# Antibody changes at the interface with a DUF3037 protein

Our target is a DUF3037 domain-containing protein from Actinomycetes: MAARSAGQAGSAAVNEGTCAERDVFEYALLRVVPRVERGETMNAGVVLYCRARSLVVARTHLDEDRLRALDPHADPVGVRAALHAAERVCDGGDAAGQAAGDAPGSRFRWLVAPRSTVVQPGPVHTGLTCDPEAEAERLLELLVR

We start from this Fv, its heavy (H:) and light (L:) chains each numbered sequentially: VH: QVQLVQSGGGVVQPGRSLKLSCLASGYNFEDQFYNWVKQRPGRGLEWIGRILPGSGYTHYNQDFKDRFTISRDKSKNTLYLQMNSLRPEDTAVYYCARSRYQSLADWGQGTLVTVSS VL: DIQMTQSPSTLSASVGDRVTITCKASENVDYYLSWYQQKPGKAPKLLIYGADDLQTGVPSRFSGSGSGTDFTLTISSLQPDDFATYYCGQFYYYQYTFGQGTKVEVK

Every structure here, like every shift in binding, comes from computation rather than measurement.

Trial 1. With H:L52E, predicted affinity falls. In CDR-H2, H:Leu52 rests against Leu55 on a strand of the target (residues without a prefix are always the target's). The glutamate variant yields no reliable pose, so its contacts are unknown. Presumably a charged group is a poor substitute where two greasy side chains meet.

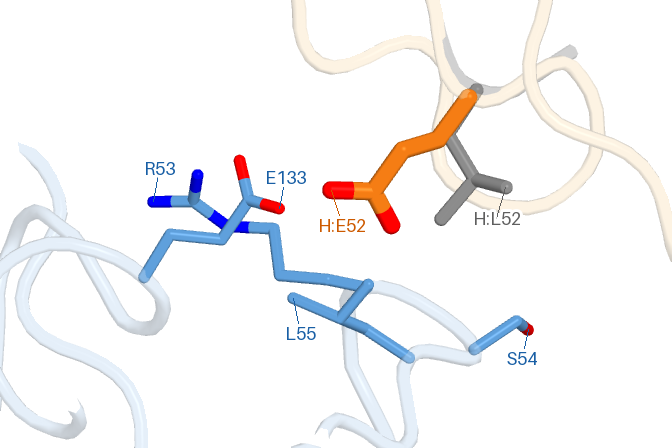
H:L52E, laid onto the earlier pose near Arg53, Ser54, Leu55 and Glu133, with the old side chain gray, the new one orange and the target's residues blue. In every panel, a dashed line is a polar contact in that particular model; the discussion ignores those that don't recur across predictions.

Trial 2. H:R100W is expected to reduce affinity. H:Arg100, in CDR-H3, only grazes Asp91, Gly92 and Ala95, yet with tryptophan the complex cannot be placed with confidence. Such light contacts explain little, though a flexible, positive side chain may suit the neighborhood of Asp91 better than a bulky ring.

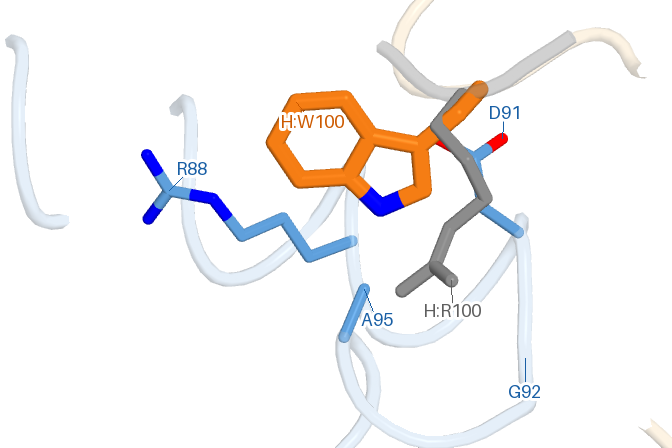
H:R100W beside Arg88, Asp91, Gly92 and Ala95.

Trial 3. After L:Y32Q, the antibody is less likely to bind, by the model. L:Tyr32 of CDR-L1 hydrogen-bonds to Thr60, including its backbone, and to Glu87, which it also lies against. It thus links a strand to a helix. The variant's pose is uncertain; glutamine can form hydrogen bonds too, but probably lacks the reach and flat surface for this job.

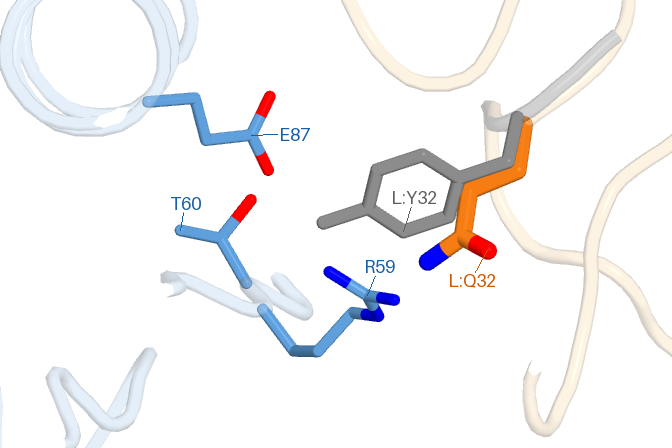
L:Y32Q, laid onto the earlier pose, with Arg59, Thr60 and Glu87.

Trial 4. The modelled interface deteriorates with L:D30V. Also in CDR-L1, L:Asp30 touches and hydrogen-bonds to His61 and forms a salt bridge with Arg145. No dependable pose emerges for valine, whose side chain can offer neither polar interaction. That loss is the likely cause.

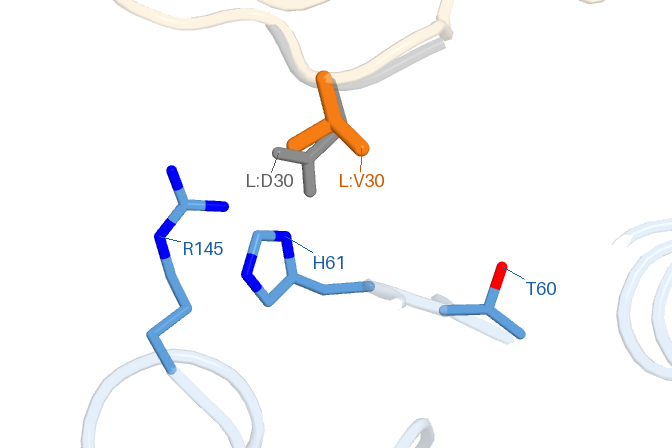
L:D30V, laid onto the earlier pose, with Thr60, His61 and Arg145.

Trial 5. H:Y57A lowers predicted affinity. From CDR-H2, H:Tyr57 spreads across Arg53, Leu55, Pro132 and Glu133 and hydrogen-bonds to Asp131. Alanine leaves the binding mode unresolved. Ring and hydroxyl disappear together, so we cannot tell from this which matters more.

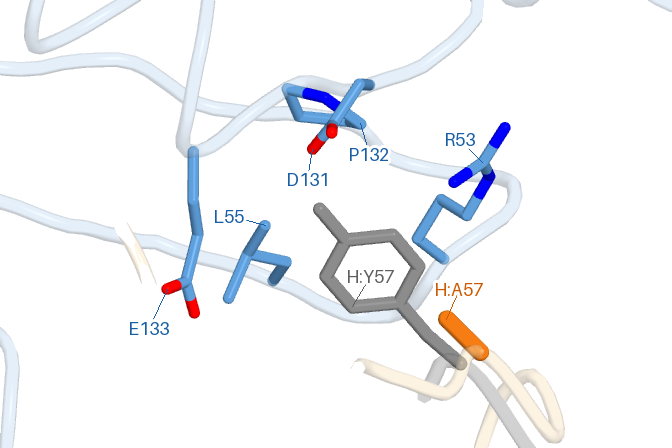
H:Y57A among Arg53, Leu55, Asp131, Pro132 and Glu133.

Trial 6. The pair H:D31E + L:Y94P is expected to reduce affinity. H:Asp31 in CDR-H1 sits against Pro104, and L:Tyr94 in CDR-L3 against Glu133 and Glu137. The variant has no trustworthy pose. Glutamate lengthens one side chain, while proline removes an aromatic ring and constrains the backbone, and either could be responsible. The starting design remains the incumbent, our best so far.

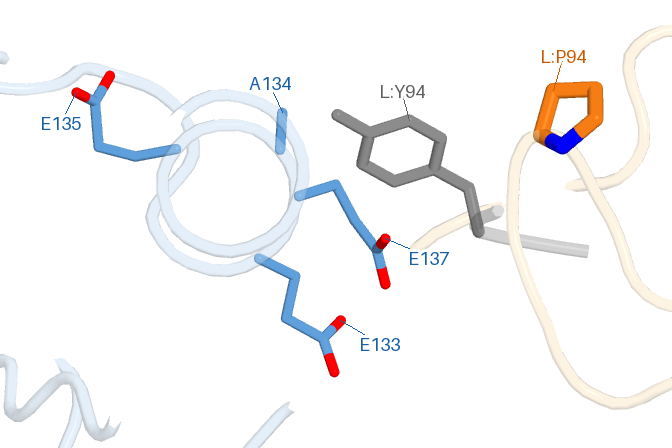
L:Y94P, laid onto the earlier pose, with Glu133, Ala134, Glu135 and Glu137.

Trial 7. With H:G54A, predicted affinity rises sharply. H:Gly54, in CDR-H2, has no lasting contact with the target, and alanine merely brushes Ser54. That hardly accounts for so large an effect. One possibility is that alanine, being less flexible, steadies the loop that presents H:Leu52 and H:Tyr57. This variant becomes the incumbent.

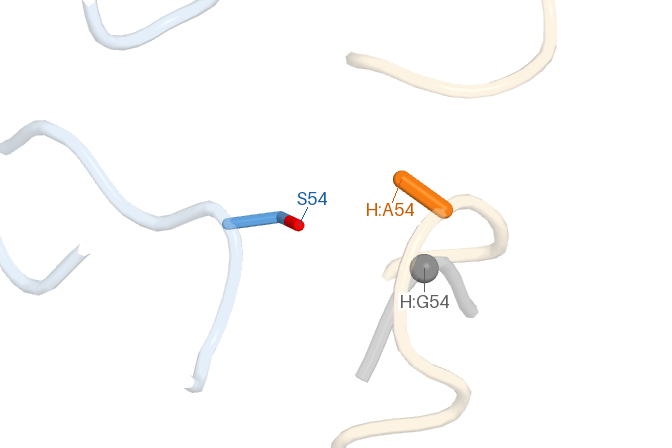
H:G54A next to Ser54.

Trial 8. H:Y27F + L:Y93K makes the antibody more likely to bind, by the model. In the incumbent, H:Tyr27 of CDR-H1 leans on Gly93 and hydrogen-bonds to Asp102; phenylalanine keeps no stable contact. In CDR-L3, L:Tyr93 lies against Glu137, whereas lysine only skims Glu137 and Arg59. Thinner contacts do not explain a gain. A positive charge near Glu137 might help, but we cannot credit either change separately. Both are carried forward.

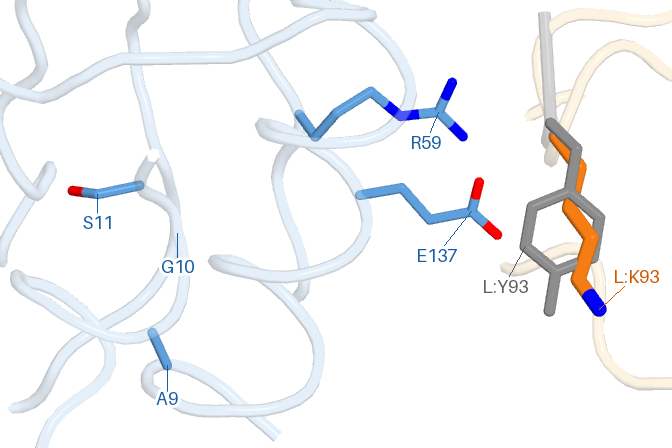
L:Y93K with Ala9, Gly10, Ser11, Arg59 and Glu137.

Trial 9. H:N28I leaves predicted affinity about where it was. H:Asn28 in CDR-H1 makes glancing contact with Gly93, and isoleucine does the same with Gly101. Polar or hydrophobic, this side chain seems too peripheral to matter much. The incumbent keeps its asparagine.

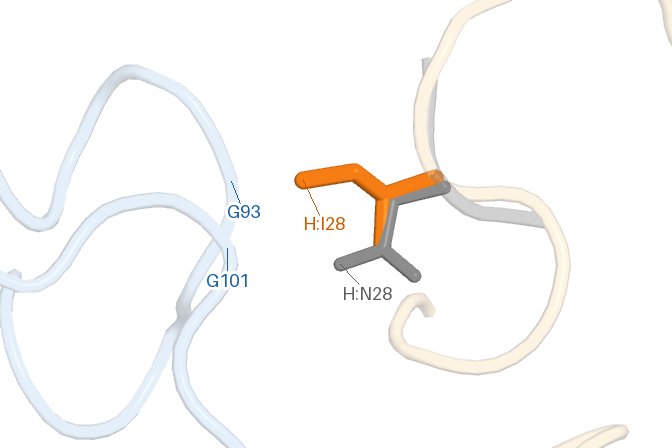
H:N28I near Gly93 and Gly101.

Trial 10. H:R50N is expected to reduce affinity greatly. H:Arg50, in CDR-H2, forms a salt bridge with Glu133 on a target helix, and with asparagine the model finds no convincing pose. A short, neutral amide cannot replace a long, positive side chain in that pairing, which suggests the bridge is an anchor. Arginine stays.

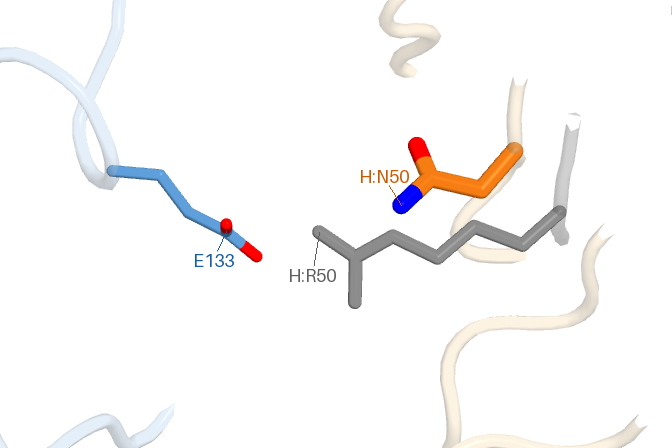
H:R50N opposite Glu133.

Trial 11. The modelled interface improves with L:Y31H. In CDR-L1, L:Tyr31 rests on Arg80. Histidine instead packs against His84 and hydrogen-bonds to both His84 and Glu87. Its compact ring, with nitrogens that can donate or accept hydrogen bonds, appears well matched to this polar helix face. We have a new incumbent.

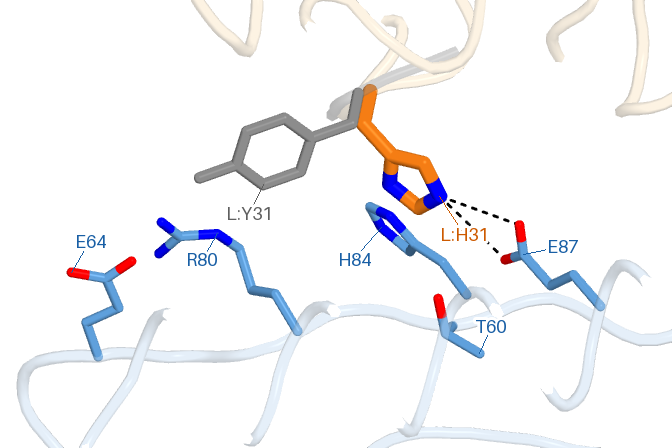
L:Y31H with Thr60, Glu64, Arg80, His84 and Glu87.

Trial 12. With L:Y94F + L:Q95P, predicted affinity is essentially unchanged. In the incumbent's CDR-L3, L:Tyr94 hydrogen-bonds to Arg59 and lies against Arg59 and Glu133; phenylalanine retains just the Glu133 contact. Neither L:Gln95 nor the proline engages the target steadily. Elsewhere, the backbone of L:Phe91 loses its hydrogen bond to Arg59. H:Tyr57 gains packing on Asp131 and Pro132, and its hydrogen bond shifts to the backbone of Glu133. Gains and losses may simply cancel, and neither change is kept.

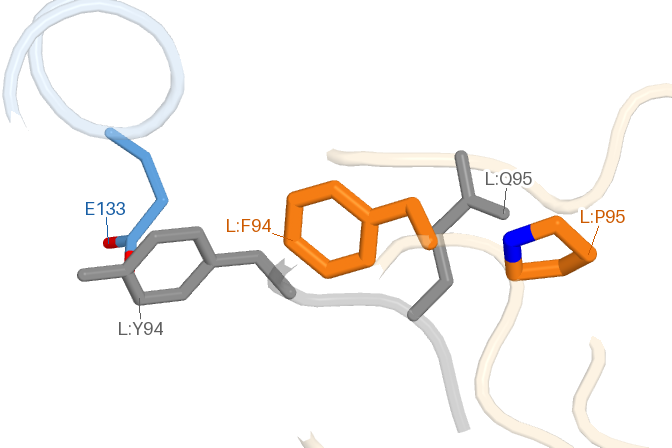
L:Y94F + L:Q95P near Glu133, with the old binder laid onto the new pose.

Trial 13. Predicted affinity falls with H:Y57F. Here H:Tyr57 covers Arg53, Leu55 and Glu133 and hydrogen-bonds to Glu133, while phenylalanine holds on to Arg53 alone. The light chain loses hydrogen bonds as well, from L:Tyr94 and the L:Phe91 backbone to Arg59, and from L:Tyr92 to Glu141. Taken with the alanine result, this suggests a ring is not enough: the hydroxyl seems to hold it in position. The incumbent stands.

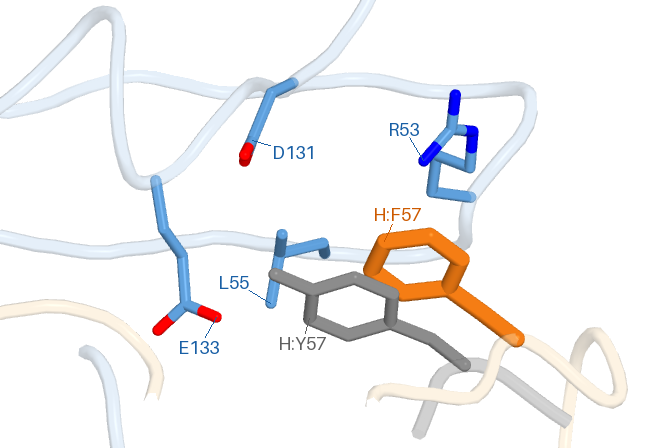
H:Y57F with Arg53, Leu55, Asp131 and Glu133.

Trial 14. L:Y94F on its own is expected to enhance affinity. The tyrosine's hydrogen bond to Arg59 goes, but the ring now packs against Val57 and Glu137 as well as Arg59 and Glu133. In CDR-H3, H:Gln102 gains a hydrogen bond to Asp91. Without its hydroxyl, the ring apparently settles more fully between strand and helix. Since trial 12 began from the same incumbent, L:Q95P probably masked this benefit there. The change is kept.

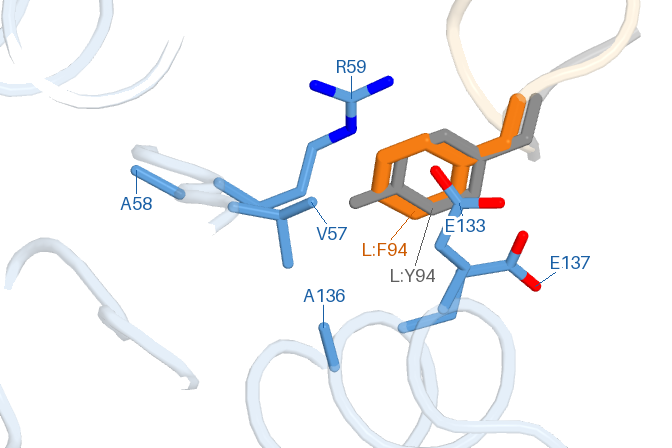
L:Y94F among Val57, Ala58, Arg59, Glu133, Ala136 and Glu137.

The best design overall carries H:Y27F + H:G54A + L:Y31H + L:Y93K + L:Y94F. Its interface is modelled with confidence, and its predicted affinity is far above that of the starting design.

The final sequence is: VH: QVQLVQSGGGVVQPGRSLKLSCLASGFNFEDQFYNWVKQRPGRGLEWIGRILPASGYTHYNQDFKDRFTISRDKSKNTLYLQMNSLRPEDTAVYYCARSRYQSLADWGQGTLVTVSS VL: DIQMTQSPSTLSASVGDRVTITCKASENVDHYLSWYQQKPGKAPKLLIYGADDLQTGVPSRFSGSGSGTDFTLTISSLQPDDFATYYCGQFYKFQYTFGQGTKVEVK

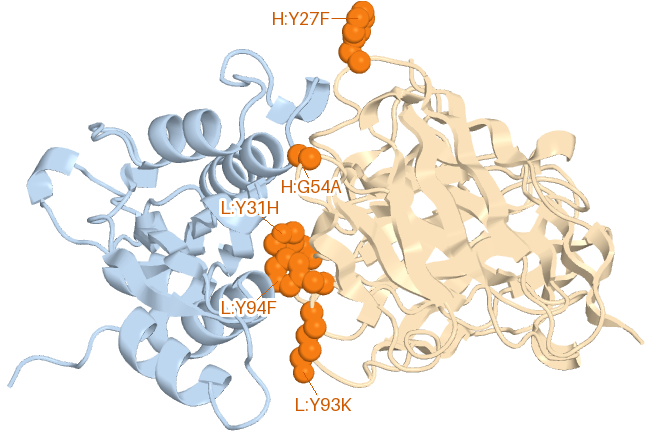
The whole final complex, with the target pale blue, the binder pale orange and side chains that differ from the start as orange spheres.

So what does this target want? On the heavy chain, the predictions favor a CDR-H2 with a long positive side chain at H:Arg50 for Glu133, a hydrophobic one at H:Leu52 for Leu55, and both ring and hydroxyl at H:Tyr57. They strongly prefer H:Ala54 to glycine, perhaps for loop shape. In CDR-H3 they favor keeping H:Arg100, which forms a salt bridge with Asp94 in the final model.

On the light chain, they favor a polar CDR-L1: acidic L:Asp30 for His61 and Arg145, L:His31 for His84 and Glu87, and L:Tyr32 spanning Thr60 and Glu87. In CDR-L3 they prefer the plain ring of L:Phe94, with L:Gln95 left beside it. H:Phe27 and L:Lys93 are supported only as a pair.

The predictions argue against putting a negative charge on the Leu55 contact, removing the partners of Glu133 or Arg145, and trimming H:Tyr57 or L:Tyr32. And they ask us to judge each tyrosine by its surroundings, since dropping the hydroxyl improves the modelled interface at L:Tyr94 and weakens it at H:Tyr57.